User: What is the starting design, and how does it sit on its target?

Advisor: It is a nanobody against a CopG family transcriptional regulator from Microbacterium.

Target sequence: MAAQQARRRGPQPRGDRVGVTMRVPGDHAETYKQRADDLGIPLSSWITLALAEHEGLPVPDYVQKEIRKASAEREAREREQEINMLDLPRSA

Starting nanobody: QVQLQESGGGLVQAGGSLRLSCAASGRTSSLLAMGWFRQAPGKEREFVAAVRALSGNTYYADSVKGRFTISRDNAKNTVFLQMNSLKPEDTAVYYCAGDVEYSTNPEDIPNAYWGKGTQVTVSS

A model of the two together, with the target as the first chain:
């Protein structure tokens, strides 16, 4: 039993992750940032999603949660903008 | 904030072909997958086919595998369903769906935008 894994740190909220440093063309970075902003998630999460899908790896749970939270926030804003209307149909 | 519009439905004889289109507009960059579901009278809506936006991977219900092909245009705002070797059992209203939340199973999209549907009728 590896008791030292439990002693100083509890489970990390986003799991065990390693840092990656990269340099990309500036105009490419603008596109990546825009894609992340469109989904409402951090740039690093968007990159993780894109590469996981490309490689057939599981998308991390924390990324999935970020996506769901962002989608719910967009839905709330759309409802506020539709004065005097019930929730619009989201499914047929 | 995503709108989906289907077209291409109609009446066709068994063994024939149809091609459905679904045009997405609005905040289309939030779509993580697009696909097709269908609902026959008195039945629950069922999954037909889907394509993931980032990977391009496609998925099909067993009942249509080998007969239907899902594809996207280069702009990735329009999804097509090529339906070949149609059977009377394929008769249904076909709905385009756009998934804005990540679904591990592409057949389960609980928070999707939906089109209004297009009727496909296959006569014997």
């Amino acid at each position: 039993m590896a008791a030292q894994q439990a002693r100083r740190r509890g489970p990390q909220p986003r799991g065990d992750r390693v840092g990656v440093t990269m340099r990309v063309p500036g105009d490419h970075a603008e596109t990546y940032k825009q894609r992340a902003d469109d989904l409402g998630i951090p740039l690093s999460s968007w990159i993780t999603l894109a590469l996981a899908e490309h490689e057939g790896l599981p998308v991390p749970d924390y990324v999935q949660k970020e996506i769901r939270k962002a989608s719910a926030e967009r839905e709330a804003r759309e409802r506020e903008q539709e004065i005097n209307m019930l929730d619009l149909p989201r499914s047929a | 904030q995503v709108q989906l519009q289907e077209s291409g439905g109609g009446l066709v004889q068994a063994g024939g072909s149809l091609r459905l289109s679904c045009a997405a507009s609005g905040r289309t960059s939030s779509l993580l997958a697009m696909g097709w579901f269908r609902q026959a009278p008195g039945k629950e809506r069922e999954f037909v086919a889907a394509v993931r936006a980032l990977s391009g991977n496609t998925y099909y219900a067993d009942s249509v595998k080998g007969r239907f092909t899902i594809s996207r245009d280069n702009a990735k705002n329009t999804v097509f369903l090529q339906m070949n070797s149609l059977k009377p059992e394929d008769t249904a209203v076909y709905y385009c769906a756009g998934d804005v939340e990540y679904s591990t199973n592409p057949e389960d999209i609980p928070n999707a935008y939906w089109g209004k549907g297009t009727q496909v009728t296959v006569s014997s």

Numbering is sequential along each chain, with no antibody scheme. All structures and outcomes here are computed, and none has been checked by experiment.

The nanobody meets a mostly helical surface. In its CDR1 loop, Arg27 and Ser29 hydrogen bond to the target's Asp38, and Leu32 rests against Leu39 and Ile67. From CDR2, Arg52, Leu54 and Ser55 gather around the target's Glu53. From CDR3, Glu101 lies against Arg68 and Ser71, and Tyr102 against Leu49, Val59 and Gln64. Framework residue Gln1 reaches the target's Glu78.

User: The binder's Arg52 forms a salt bridge with the target's Glu53. Does mutating arginine 52 to tyrosine weaken the predicted interaction?

Advisor: Yes, it is predicted to weaken it, and the mutant has no reliable placement on the target. Tyrosine is neutral, so the lost charge pairing is the likely cause.

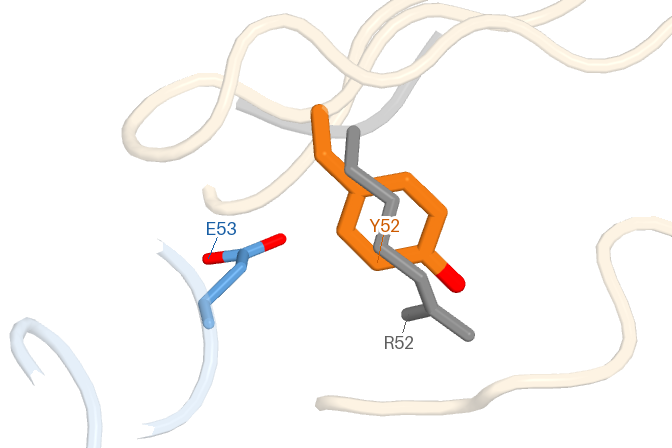
Arginine 52 to tyrosine beside Glu53, with the old side chain gray, the new one orange and target residues blue. Here and below, any dashes link polar atoms that lie close in one sampled model; the text follows the consensus of the predictions, so the two can differ.

User: Leu54 in CDR2 lies against the target's Leu49, Ala50 and Glu53. Would you expect leucine 54 to isoleucine to help engagement?

Advisor: Predicted engagement seems unaffected, so leucine stays. Isoleucine keeps Leu49 and Ala50 and trades Glu53 for Trp46, while the binder's Arg27 loses its hydrogen bond to the backbone of Asp38. This hydrophobic patch apparently accepts either shape.

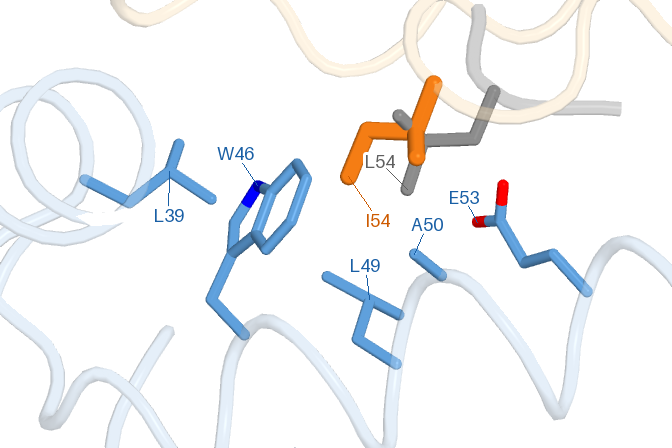
Leucine 54 to isoleucine, with the target's Leu39, Trp46, Leu49, Ala50 and Glu53.

User: The binder's Arg27 bonds to the backbone of Asp38 and lies against the target's Arg74, a like charge. Would arginine 27 to glutamate tighten or loosen the grip?

Advisor: Loosen it, by the prediction, and no dependable binding arrangement emerges. Glutamate might seem a good partner for Arg74, but the target's Asp37, Asp38 and Glu78 are also nearby and may repel it.

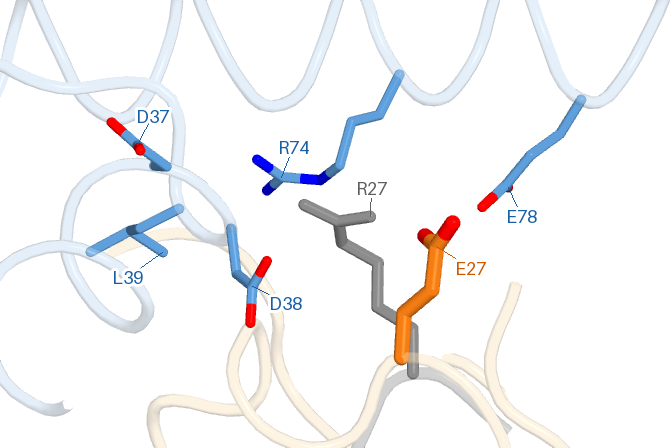
Arginine 27 to glutamate among the target's Asp37, Asp38, Leu39, Arg74 and Glu78.

User: Ser30 in CDR1 only grazes the target's Asp38, Leu39 and Arg74. Serine 30 to threonine: good idea or bad idea for binding?

Advisor: Good idea: predicted affinity rises, and this becomes the best design so far. Thr30 settles against Arg74, probably because its extra methyl group adds surface that serine lacks. The binder's Arg27 loses its bond to the Asp38 backbone, which suggests that bond is dispensable.

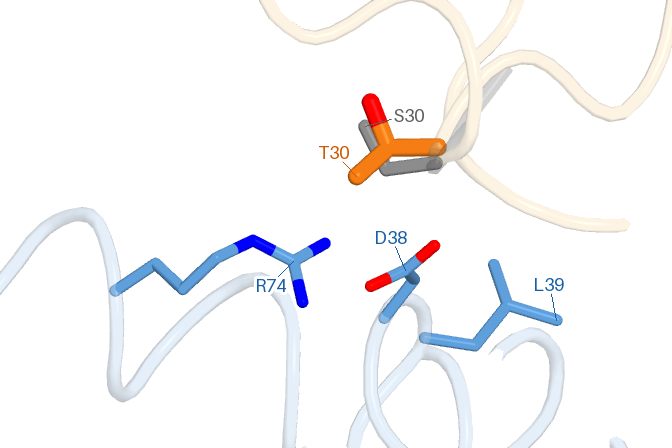
Serine 30 to threonine, with the target's Asp38, Leu39 and Arg74.

User: In that design, Arg52 and Asn57 of CDR2 only brush the target's Glu53. Does arginine 52 to leucine, together with asparagine 57 to leucine, reduce affinity?

Advisor: Yes, it reduces predicted affinity, and the mutant's position becomes uncertain. Two hydrophobic side chains probably make poor neighbors for a carboxylate, though their separate effects are unknown.

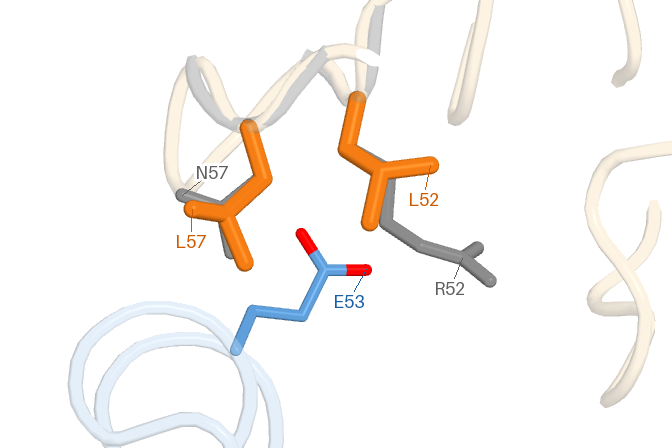
Arginine 52 to leucine and asparagine 57 to leucine near Glu53, with the mutant laid onto the earlier design's pose.

User: The binder's Leu32 sits against the target's Leu39 and Ile67. Does leucine 32 to glutamine weaken the interaction?

Advisor: Yes, the modelled interaction is far weaker, with no trustworthy pose. Glutamine is similar in size but polar, and these hydrophobic neighbors likely offer its amide nothing to replace the water it would shed.

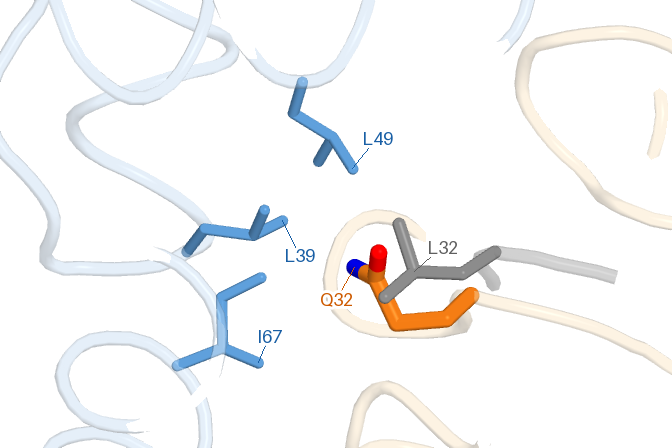
Leucine 32 to glutamine, with the target's Leu39, Leu49 and Ile67.

User: The binder's Arg52 still has just that light contact with Glu53. Would you expect arginine 52 to serine to help engagement?

Advisor: No, it should hinder engagement severely, and the prediction finds no settled placement. Tyrosine, leucine and serine all remove the positive charge, so attraction to Glu53 may matter even when direct contact is slight.

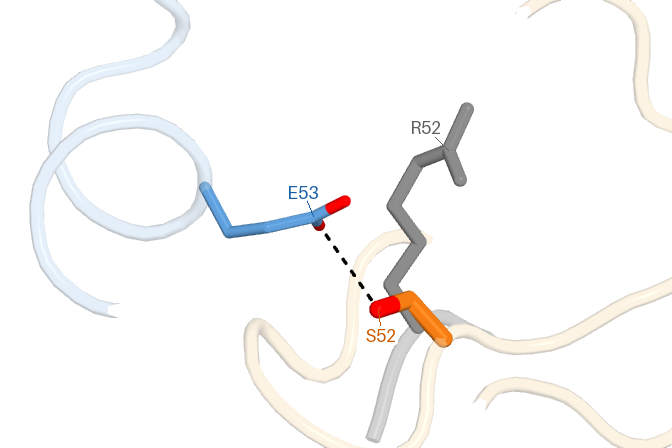
Arginine 52 to serine beside the target's Glu53.

User: Tyr102 in CDR3 rests on the target's Leu49, Val59 and Gln64. Would tyrosine 102 to aspartate tighten or loosen the grip?

Advisor: Loosen it greatly, according to the prediction, which leaves the pose in doubt. Aspartate removes the ring and brings a negative charge into a partly hydrophobic site near the target's Glu53. Both probably hurt.

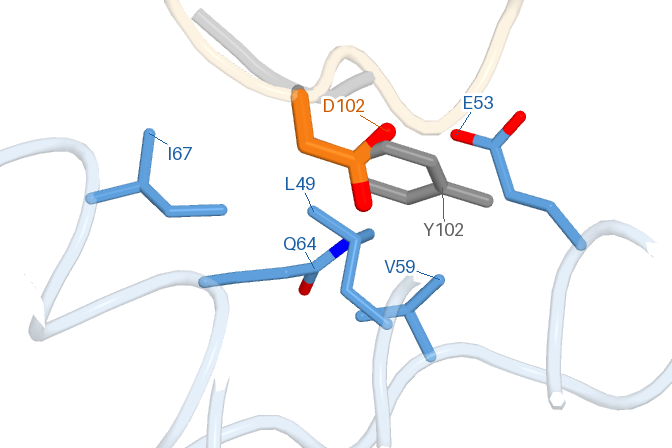
Tyrosine 102 to aspartate, with the target's Leu49, Glu53, Val59, Gln64 and Ile67.

User: In CDR3, Glu101 now lies against the target's Arg68, and Thr104 skims Gln64. Glutamate 101 to threonine plus threonine 104 to asparagine: good idea or bad idea?

Advisor: Good idea: computed affinity rises, and both mutations join Thr30 in the best design so far. Thr101 keeps the contact with Arg68. Asn104 reaches a target loop, touching Pro58 and hydrogen bonding to the backbone of Val59. That bond is a plausible source of the gain, but neither mutation can take the credit alone.

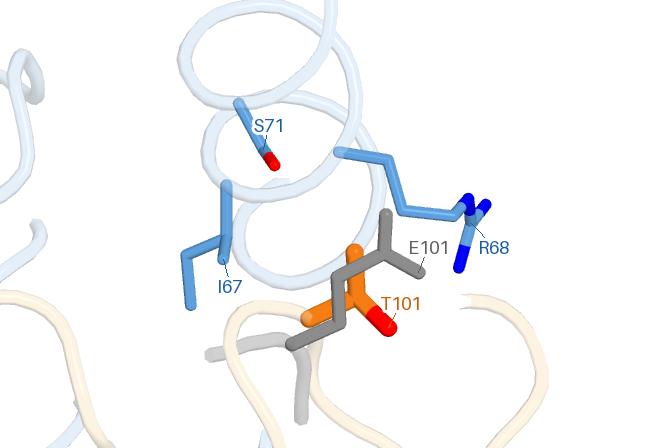
Glutamate 101 to threonine, with the target's Ile67, Arg68 and Ser71.

User: The binder's Leu54 still contacts Leu49, Ala50 and Glu53. Does leucine 54 to arginine reduce affinity?

Advisor: Yes, predicted affinity falls sharply. Arg54 lies against the target's Trp46 and Arg35, close to the latter's positive charge. The binder's Arg52 also loses its packing against Glu53, and Ser55 its backbone hydrogen bond to that residue. Charge repulsion and lost hydrophobic contact likely combine, whereas isoleucine incurs neither.

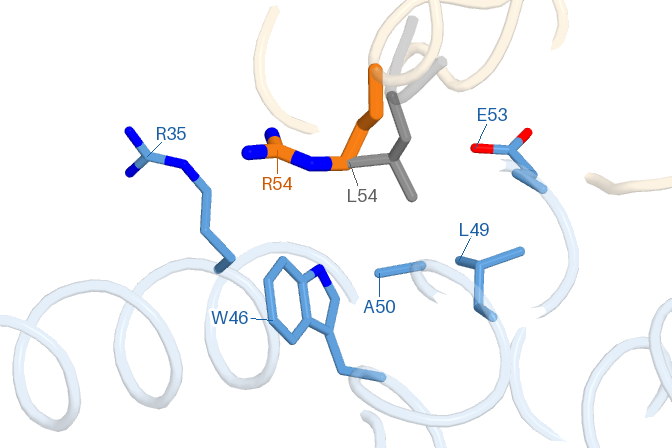
Leucine 54 to arginine, with the target's Arg35, Trp46, Leu49, Ala50 and Glu53.

User: Asn111 in CDR3 has no lasting contact with the target. Does asparagine 111 to tyrosine weaken the interaction?

Advisor: No, the predicted interaction tightens, making this the best design so far. Tyr111 has no lasting contact either, although the binder's Gln1 now touches Arg74. The contacts do not really explain the gain, which might come through the loop's shape.

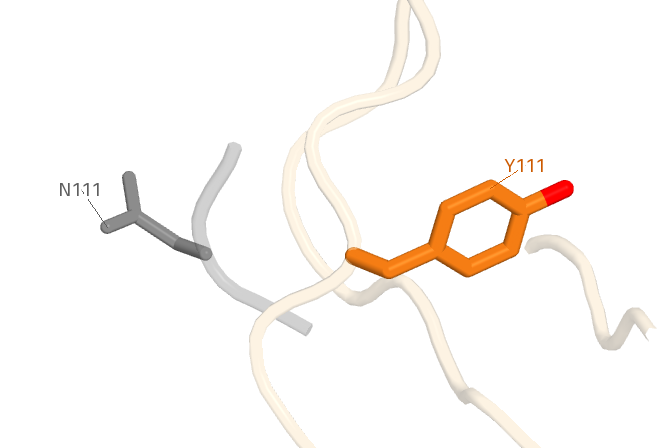
Asparagine 111 to tyrosine, with the old binder laid onto the new pose and no target residue close enough to draw.

User: The binder's Tyr102 remains against Leu49, Val59 and Gln64. Would you expect tyrosine 102 to histidine to help engagement?

Advisor: Yes, it should help, and His102 enters the best design so far. It gives up Leu49 but stays against Val59 and Gln64, hydrogen bonds to Glu53 and Gln64, and bonds through its backbone to Arg68. The binder's Arg52 moves from simple packing to a salt bridge with Glu53, while Gln1 leaves Arg74 and Leu54 loses a backbone bond to Glu53. Unlike aspartate, histidine keeps a ring, and its nitrogens seem well placed for the polar side of this site.

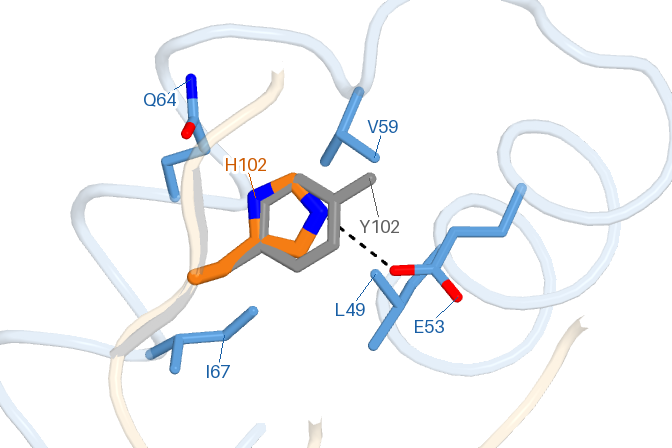
Tyrosine 102 to histidine, with the target's Leu49, Glu53, Val59, Gln64 and Ile67.

User: The binder's Asn104 lies against Pro58 and Val59 and bonds to the Val59 backbone. Would asparagine 104 to histidine tighten or loosen the grip?

Advisor: Loosen it, and by a large predicted margin. His104 only grazes Val59 and Gln64, and the hydrogen bond is gone. The binder's Leu54 and Ser55 gain contacts with Glu53, and His102 with Leu49, without making up the loss. The ring probably cannot fit the target's loop as the smaller amide does.

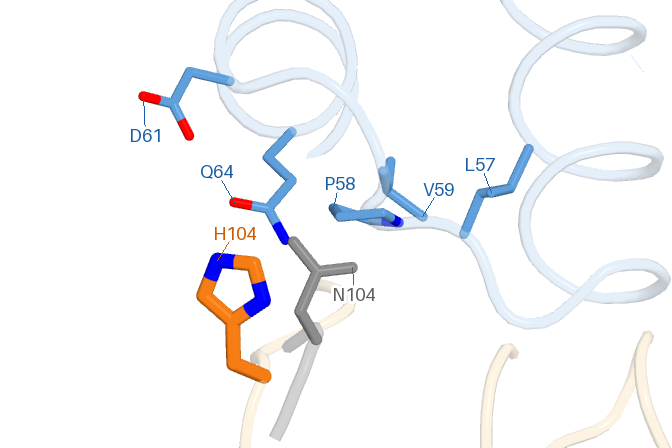
Asparagine 104 to histidine, with the target's Leu57, Pro58, Val59, Asp61 and Gln64.

User: Ser103 in CDR3 lightly touches the target's Gln64 and Arg68. Serine 103 to tyrosine: good idea or bad idea?

Advisor: Bad idea: predicted binding drops steeply. Yet Tyr103 rests on Arg68, and the binder's Arg52 and His102 gain packing against Glu53 and Leu49 respectively. These contacts do not account for the drop, though a bulky ring might strain the loop between His102 and Asn104.

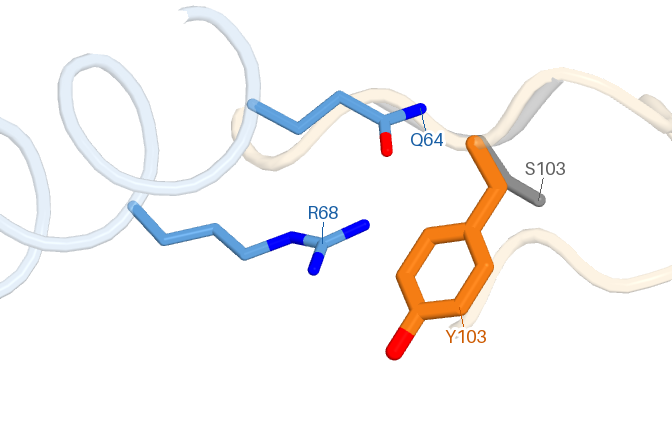
Serine 103 to tyrosine, with the target's Gln64 and Arg68.

User: Ile109 in CDR3 makes no consistent contact with the target. Does isoleucine 109 to valine reduce affinity?

Advisor: Yes, it greatly reduces computed affinity. Val109 also stays off the target, but the binder's Asn104 loses its packing against Val59, while Arg52 gains some against Glu53. The cause is unclear, but isoleucine may brace CDR3 in a way the shorter valine cannot.

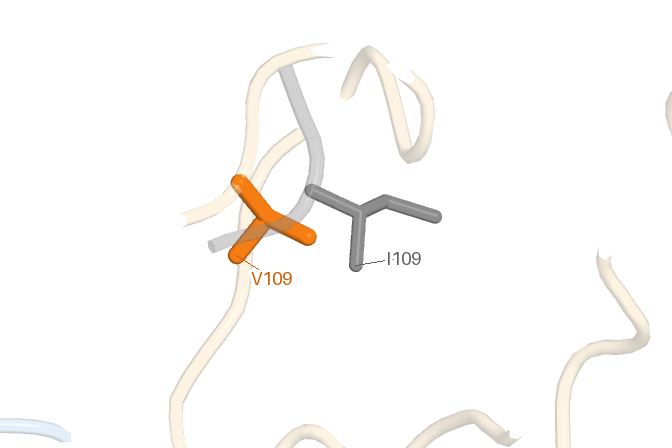
Isoleucine 109 to valine, with no target residue close enough to draw.

User: Asn105 in CDR3 also lacks a steady target contact. Does asparagine 105 to aspartate weaken the interaction?

Advisor: No, the predicted interaction is essentially unaffected, and asparagine stays. Asp105 forms no steady contact either, so the added charge probably has little to act on.

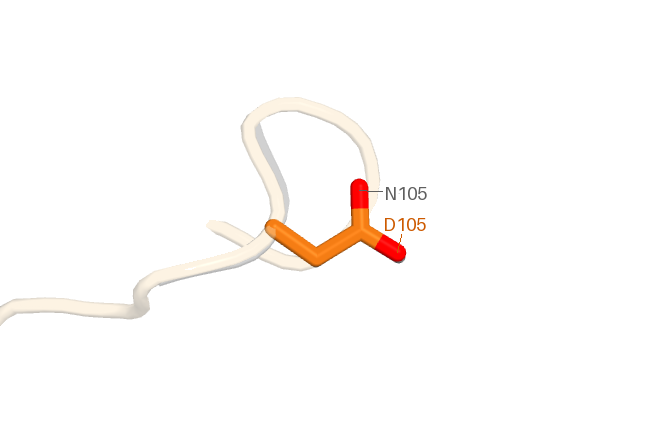
Asparagine 105 to aspartate, with no target residue close enough to draw.

User: Which design comes out best overall?

Advisor: The one carrying Thr30, Thr101, His102, Asn104 and Tyr111. Its predicted binding is far better than the starting design's, and its interface is modelled with confidence.

Final nanobody: QVQLQESGGGLVQAGGSLRLSCAASGRTSTLLAMGWFRQAPGKEREFVAAVRALSGNTYYADSVKGRFTISRDNAKNTVFLQMNSLKPEDTAVYYCAGDVTHSNNPEDIPYAYWGKGTQVTVSS

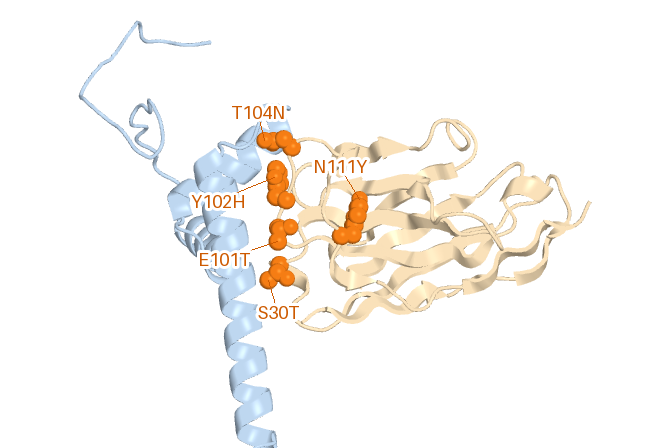
The whole final complex, with the target pale blue, the binder pale orange and side chains that differ from the start as orange spheres.

User: So what does this target want from a binder?

Advisor: The predictions favor hydrophobic side chains at two binder positions: leucine at 32 against the target's Leu39 and Ile67, and leucine or isoleucine at 54 against Leu49 and Ala50. The target's Glu53 is best served by arginine at 52 and histidine at 102, whose ring also reaches Val59 and Gln64. Asparagine at 104 suits the Val59 backbone, alongside threonine at 101 against Arg68. In CDR1, Ser29 bonds to Asp38 and threonine at 30 fits against Arg74. Away from the interface, Ile109 and Tyr111 are favored for less clear reasons.

The predictions argue against acidic residues at 27 or 102, a polar amide at 32, arginine at 54, losing the charge at 52, bulky rings at 103 or 104, and shortening Ile109.